# Mutating a minibinder against chorismate mutase

The target is a bacterial chorismate mutase: MSNAETGLTSQAALEELKRLRASIDNIDAALVHMLAERFKCTQKVGRLKAEHDLPPADPARERIQIERLRQLASDAHLDPDFAEKFLNFIVREVIRHHEAIAARTGIETIGDK

The starting binder is: SFSSREGRERLALLLAFFAFLIYLDFTGIDPDDVDPNSPEFKRFMKNAMDFAREFMEEMERNQ

Predicted starting complex, target first:
């Protein structure tokens, strides 16, 4: 390859990289806005539960939401290996939270329920 | 190295925050009661960032 062709190819690659980085920045901005709205919705749910003395957690709904998230990831063509590892991480942290509460209150988890 | 590390850290933070929002839904923790300085929050964020970083490193190695 001539130096001129290599130089133009490198310039084209740098311009494409710049364009891709701009797209990533736009996607990140959209993600932040969507996450902010989701956080506000979670706040409203929390306030509603507090106002009506509703339980803070609902394991049956939790299972439904996990399956919904799995289906959404599949529909979006997200890497299935990543999707399962992500969901498993969240489930493990939820279990850790419940175990920490049980240990703090002295209430042992009933394993057969 | 700098730009790759900075971009990876930014994505990891976004993933960790998304995981945190789902975690709040499942645990029922009221976001208004979250204390960013609490041991529970710090542990979750550490674990979420570790998960996200490990995943990003694995993806880069397999590209």

All structures and changes in binding described here are computed predictions, and none has been confirmed by measurement.

1. The first mutant changes binder Tyr23 to Ile, Phe26 to Gln and Ile29 to Tyr. Tyr23 lies against target Glu93, Val94 and His97, Phe26 against target Glu62, Gln65, Ile66, Ile90 and Val94, and Ile29 against target His97. The variant shows greatly reduced predicted binding, so the starting design remains the incumbent, the best so far and the parent of the next mutant. No reliable bound structure emerges. Removing two aromatic rings from a largely nonpolar patch is a plausible cause, though the three mutations cannot be separated.

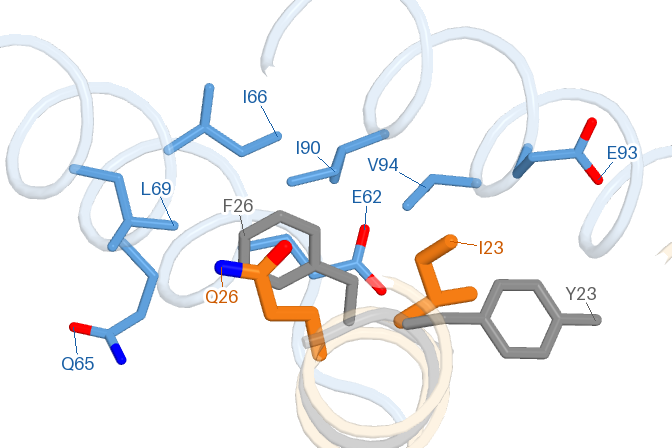
Binder Phe26 to Gln and Tyr23 to Ile near target Ile66, Ile90, Glu93 and Val94, with old side chains in gray, new ones in orange and target residues in blue. Throughout, dashed lines are the polar contacts of just the one model drawn; the text goes by what most predictions agree on, which may be fewer bonds.

2. Asp30 to Asn changes a binder loop residue that only grazes target Gly46. Predicted binding rises, and this mutant becomes the incumbent. Asn30 settles against Gly46. The two side chains are nearly the same shape, so the benefit probably comes from dropping the charge, since a neutral amide costs less to shield from water.

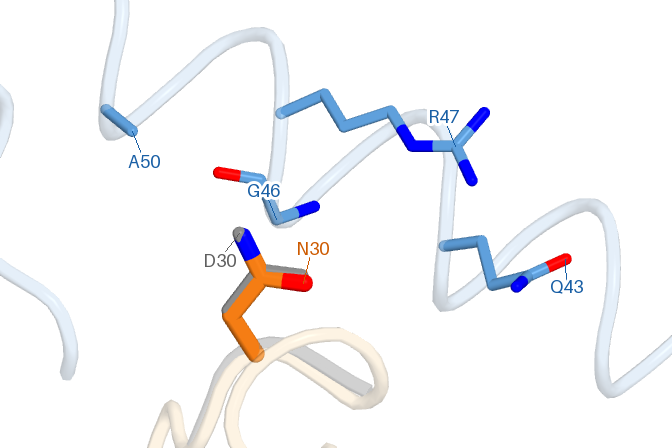
Binder Asp30 to Asn, with target Gln43, Gly46 and Arg47.

3. Leu21 to Ser shortens a side chain on the binder's first helix that rests on target Leu35, Arg38 and Phe39. The computed affinity comes out ahead of the incumbent's, and Ser21 is kept. It still touches Phe39 and makes a backbone hydrogen bond with Arg38. Binder Phe20 and Leu24 now reach Phe39 too, and Asn30 bonds to the backbone of target Gln43, although binder Asp25 loses a hydrogen bond to target Thr42. The smaller residue seems to let its neighbors seat better.

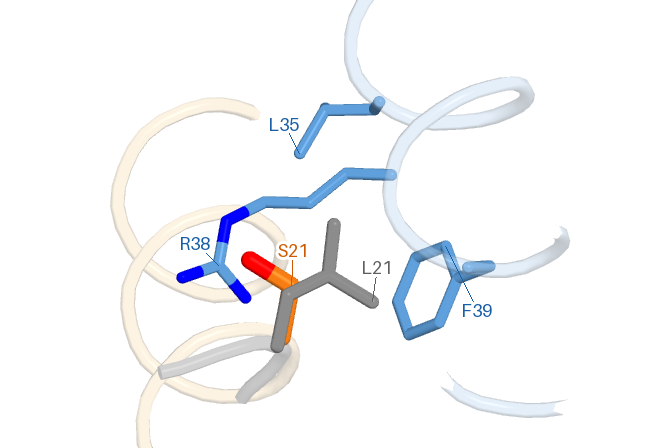
Binder Leu21 to Ser, with target Leu35, Arg38 and Phe39.

4. This mutant combines Leu15 to Ile, Ile22 to Leu and Asn62 to Lys. Binder Leu15 touches target Phe82, Ile22 sits among target Leu69, Phe86 and Ile90, and Asn62 has no stable partner. The variant shows improved binding in the prediction, and all three mutations go forward. Ile15 reaches Phe86 as well as Phe82, Leu22 keeps the same neighbors, and Lys62 brushes target Asp81, while binder Ala19 leaves Ile90. A better fit of nonpolar shapes may be responsible, but no one mutation can take the credit.

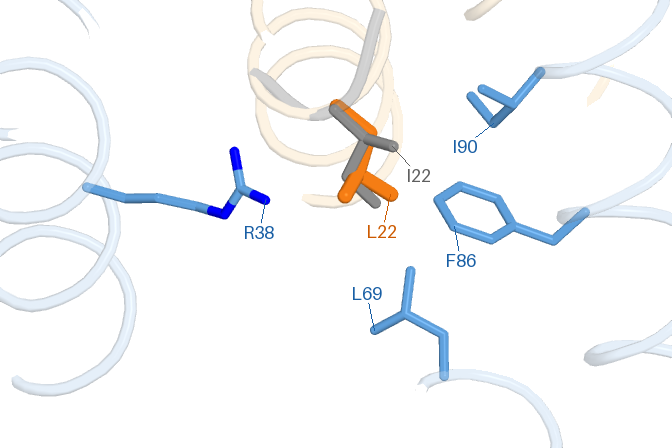
Binder Ile22 to Leu, with target Arg38, Leu69, Phe86 and Ile90.

5. Three binder acids change together: Asp25 to Asn, Asp32 to Asn and Glu58 to Asp. They form salt bridges with target Arg38, Arg47 and Lys85, respectively; Asp32 also hydrogen-bonds to target Gln43, and Glu58 lies near the like charge of target Asp81. Modelled binding drops, and the incumbent stands. Asn25 bonds to target Gln65, Asn32 bonds to Arg47 and the Gln43 backbone, and Asp58 hardly reaches Lys85. The new hydrogen bonds apparently do not repay three lost salt bridges, though these need not matter equally.

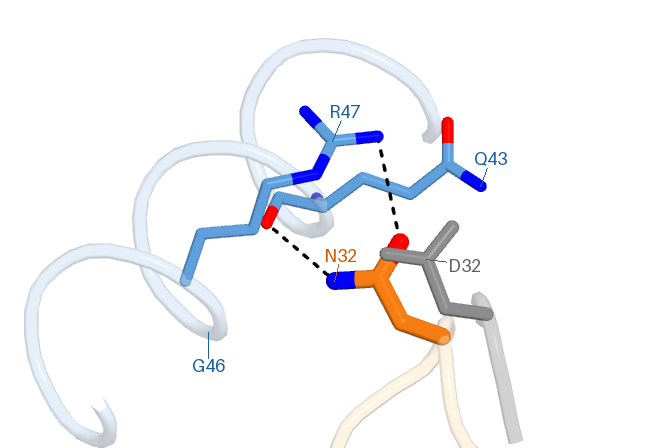
Binder Asp32 to Asn, with target Gln43, Gly46 and Arg47.

6. Ala48 to Gly removes a methyl group on the binder's second helix that leans on target Phe89. The predicted affinity comes out about even with the incumbent's, so Ala48 stays. Gly48 scarcely touches the ring, while binder Ala19 regains target Ile90. The methyl contact looks minor, or else its loss is offset.

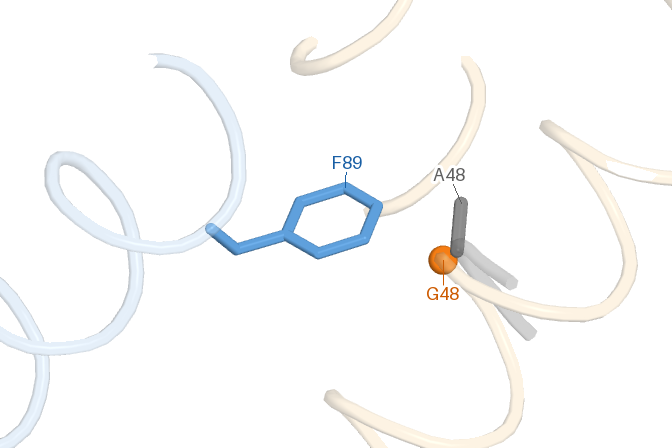
Binder Ala48 to Gly, with target Phe89.

7. Here the mutations are Thr27 to Val, Asp32 to Ala, Phe55 to Gly and Met56 to Ile. Binder Thr27 touches target Val94 and His97, Asp32 engages target Gln43 and Arg47, Phe55 lies on target Phe82, and Met56 makes no lasting contact. The variant is predicted to bind better and becomes the incumbent, with all four retained. Val27 keeps the threonine's partners, Ala32 touches only Gln43, Gly55 all but leaves Phe82, and Ile56 stays clear of the target.

Elsewhere, binder Ser21 adds a hydrogen bond to target Arg38, Asn30 packs against Gln43, and Met59 meets target Asp79. Binder Arg10, Leu24 and Ile29 lose contacts with target Asp25, Phe39 and His97, respectively. Trading a hydroxyl for a methyl beside Val94 makes chemical sense, but its share of the gain is unknown. In this combination, at least, the Arg47 salt bridge and the Phe55 ring are dispensable.

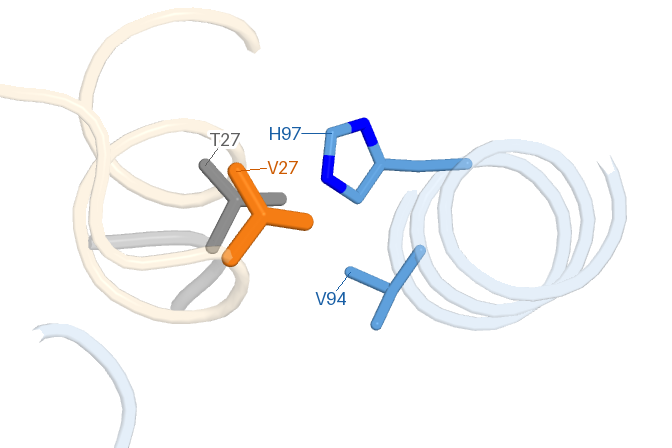
Binder Thr27 to Val, with target Val94 and His97.

8. Pro31 to Phe replaces a binder loop residue nestled against target Phe39, Thr42 and Gln43. Binding is expected to fall, and the proline is kept. Phe31 holds on to Phe39 alone. Proline's compact ring probably fits this spot better, and its restricted backbone may help shape the loop.

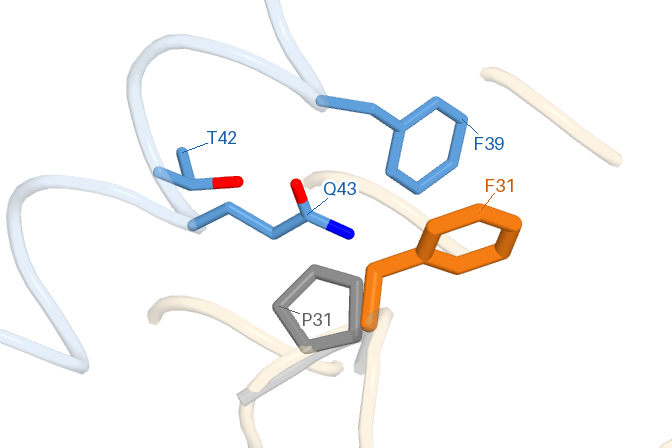
Binder Pro31 to Phe, with target Phe39, Thr42 and Gln43.

9. Ser21 to Glu puts an acid where the binder's serine hydrogen-bonds to target Arg38 and touches Phe39. The modelled affinity comes out behind the incumbent's, and the mutation is dropped. Glu21 does form a salt bridge with Arg38 and reaches target Leu35, but the serine's hydrogen bonds disappear. Binder Phe17 replaces Phe20 on Phe39, and Asn30 stops packing against target Gln43. As with leucine, a larger side chain seems to disturb the seating, and this one also brings a charge into nonpolar surroundings.

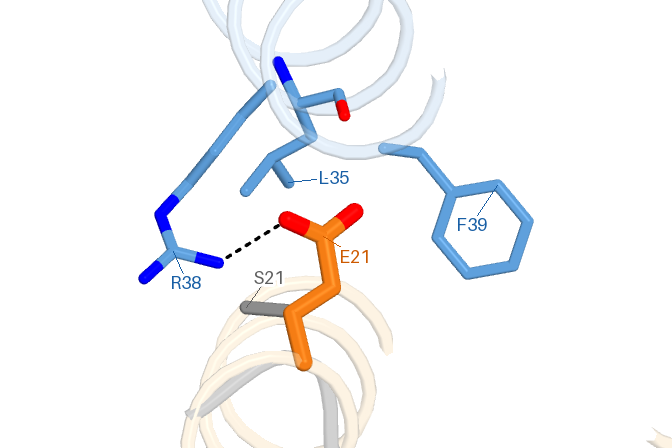
Binder Ser21 to Glu, with target Leu35, Arg38 and Phe39.

10. Glu40 to Asp shortens a residue on the binder's second helix that has no steady partner on the target. The variant shows essentially unchanged predicted binding and is not adopted. Asp40 finds no partner either, as one might expect of a conservative change outside the contact surface.

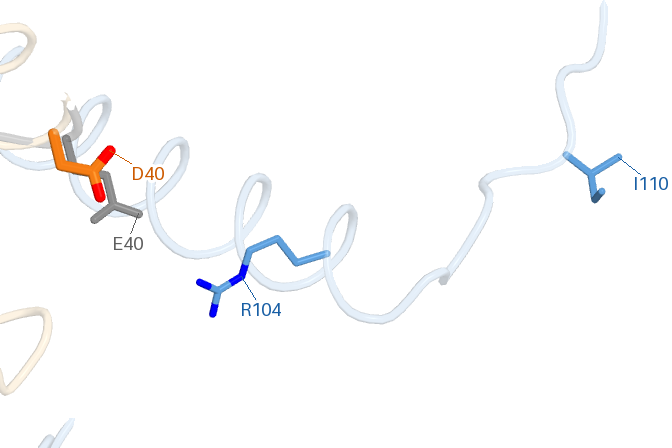
Binder Glu40 to Asp, with target Arg104 and Ile110.

11. This mutant carries Tyr23 to Lys, Asn30 to Leu, Pro31 to Leu and Phe51 to Met. Binder Tyr23 lies along target Glu93, Val94 and His97, hydrogen-bonding to the histidine. Asn30 bonds to the target's Gln43 backbone, Pro31 touches target Phe39, Thr42 and Gln43, and Phe51 contacts target Phe82, Lys85, Phe86 and Phe89. Computed binding drops steeply, and none of the four is kept.

Lys23 makes no stable contact, and Leu30 touches Gln43 without the hydrogen bond. Leu31 keeps Phe39 and makes a backbone hydrogen bond with Gln43, but binder Ala32 leaves that residue. Met51 loses only Phe82. The vacated tyrosine site is a likely culprit, although the loop changes could contribute.

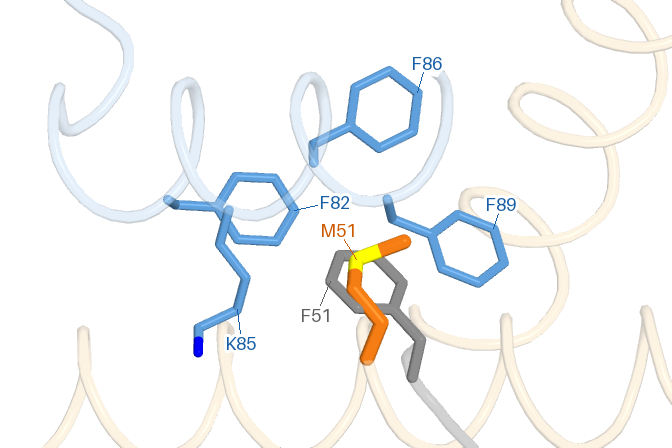
Binder Phe51 to Met, with target Phe82, Lys85, Phe86 and Phe89.

12. Ala32 to Leu enlarges a binder loop residue that touches target Gln43. The predicted affinity falls short of the incumbent's, so alanine stays. Leu32 reaches the same glutamine and nothing more, while binder Asn30 loses its packing there. The added nonpolar bulk seems to unsettle the loop without earning anything on this polar surface.

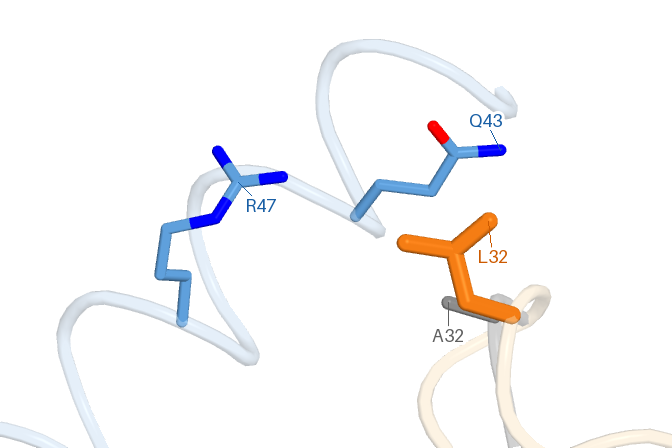
Binder Ala32 to Leu, with target Gln43 and Arg47.

13. Asp25 to Phe replaces the binder acid that pairs with target Arg38. The variant shows much weaker predicted binding and is set aside. Phe25 only skims target Arg38, Thr42 and Gln65. Binder Arg10 recovers a salt bridge to the target's own Asp25, and binder Arg43 moves away from the like charge of target Arg96, but neither makes up the deficit. Together with mutant 5, this suggests that the Arg38 salt bridge matters, though the ring's poor fit may add to the penalty.

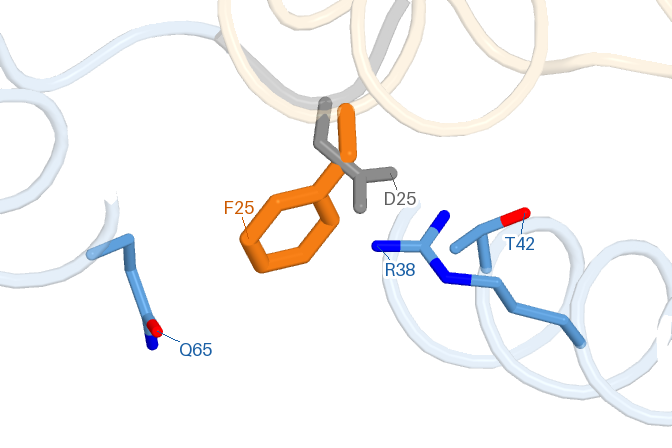
Binder Asp25 to Phe, with target Arg38, Thr42 and Gln65.

14. Ser21 to Asp tries a shorter acid in place of the binder serine that bonds to target Arg38 and rests on Phe39. Modelled binding drops sharply, and Ser21 remains. Aspartate touches both residues and forms a salt bridge with Arg38, at the expense of the serine's hydrogen bonds. Its short side chain presumably holds the charge in a tight spot, where losing water is costly. Serine's advantage over Leu, Glu and Asp points to a site that prefers something small and neutral.

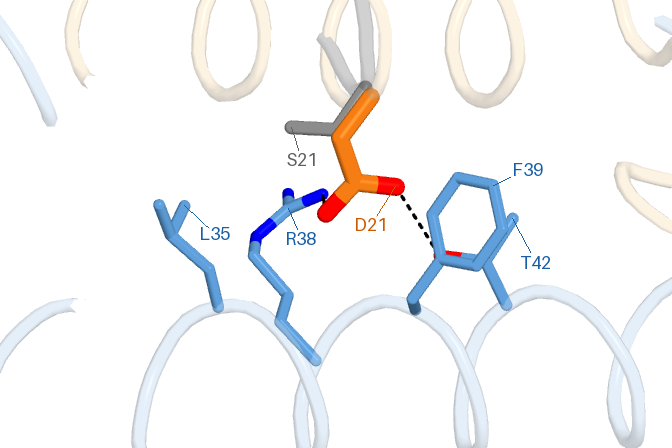
Binder Ser21 to Asp, with target Leu35, Arg38, Phe39 and Thr42.

15. Phe51 to Leu removes the binder ring that lies among target Phe82, Lys85, Phe86 and Phe89. The computed affinity is roughly level with the incumbent's, and Phe51 is retained. Leu51 keeps all those neighbors but Phe82. Binder Asp25 packs against target Arg38 and binder Arg43 pairs with target Glu93, while Ala19 leaves Phe89 and Ser21 loses one hydrogen bond to Arg38. An aliphatic side chain appears sufficient here.

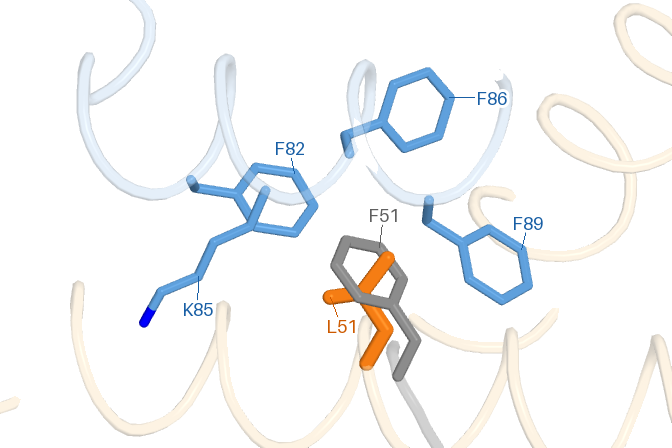
Binder Phe51 to Leu, with target Phe82, Lys85, Phe86 and Phe89.

16. Tyr23 to Ser keeps a hydroxyl but removes the binder ring that spans target Glu93, Val94 and His97 and bonds to the last of these. The variant shows severely reduced predicted binding, and the incumbent holds. The complex can no longer be modelled with confidence. This single mutation isolates what mutants 1 and 11 only suggested: the interface depends on Tyr23, probably for both its broad face and the reach of its hydroxyl.

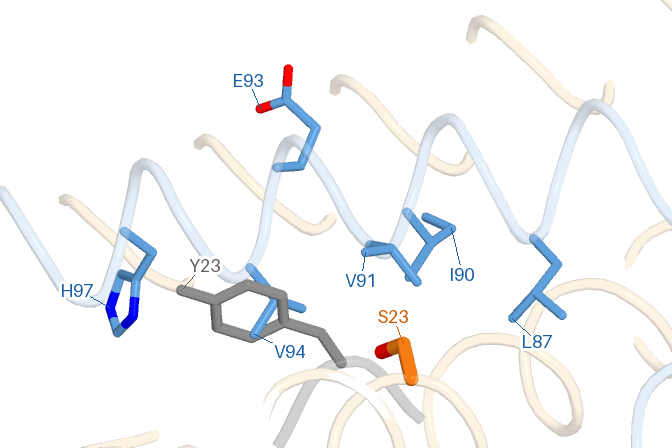
Binder Tyr23 to Ser, with target Ile90, Glu93, Val94 and His97.

17. Gly28 to Lys adds a side chain where the binder loop passes lightly over target Pro56 and Ala57. Predicted binding declines, so glycine stays. Lys28 gains a salt bridge with target Glu62, and the contacts therefore do not explain the result. The turn may need a backbone conformation that glycine adopts more easily.

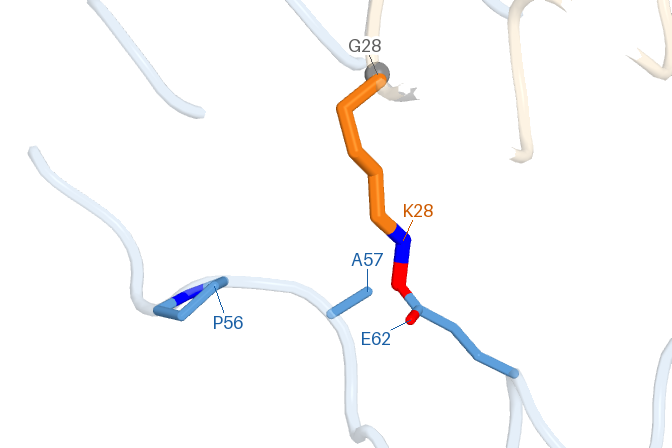
Binder Gly28 to Lys, with target Pro56, Ala57 and Glu62.

18. Phe51 to Val puts a short, branched residue in place of the binder ring that touches target Phe82, Lys85, Phe86 and Phe89. The expected affinity comes out about even, and the incumbent is unchanged. Val51 contacts only Lys85 and Phe89. Binder Leu24 regains target Phe39, and, as with leucine, binder Asp25 packs against target Arg38 and binder Arg43 pairs with target Glu93. The position seems to tolerate a range of nonpolar sizes, perhaps helped by these adjustments.

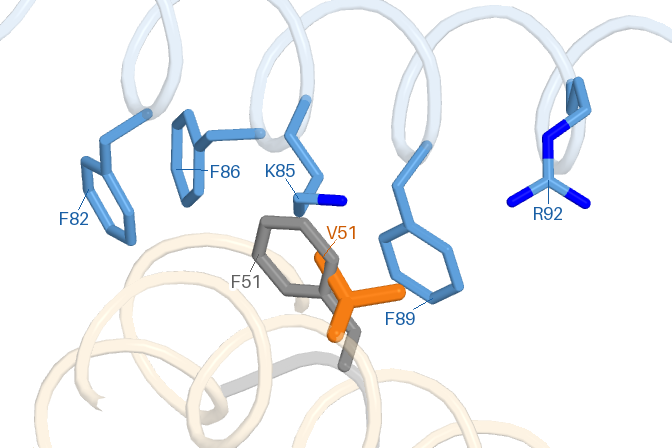
Binder Phe51 to Val, with target Phe82, Lys85, Phe86 and Phe89.

The best design overall is mutant 7, which also inherits the mutations of mutants 2, 3 and 4. It has a confidently modelled interface and is predicted to bind far better than the starting design.

Its sequence is: SFSSREGRERLALLIAFFAFSLYLDFVGINPADVDPNSPEFKRFMKNAMDFAREGIEEMERKQ

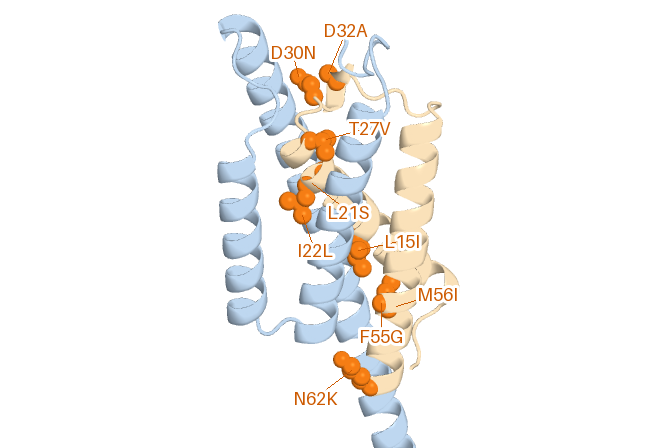
The whole final complex, with the target in pale blue, the binder in pale orange and the side chains that differ from the start as orange spheres.

For this target, the predictions favor a nonpolar helical face with a few well-placed polar groups. The clearest requirement is binder Tyr23, lying over target Glu93, Val94 and His97. Binder Ile15, Phe18, Ala19, Leu22, Phe26 and Val27 cover the hydrophobic stretch that includes target Phe82, Phe86, Ile90 and Val94, although none was tested alone. Target Arg38 is best met by an acid at binder position 25 and a small, neutral serine at 21. The binder loop does best with Gly28, neutral Asn30, compact Pro31 and small Ala32. On the second helix, position 51 accepts Phe, Leu or Val, and the conservative changes at 40 and 48 make little difference.

The predictions argue against removing the Tyr23 ring, replacing binder Asp25 with a bulky nonpolar residue, putting an acid or a large side chain at 21, and enlarging loop positions 28, 31 or 32. They also show that a new salt bridge is no guarantee: those made from positions 21 and 28 all come with weaker predicted binding.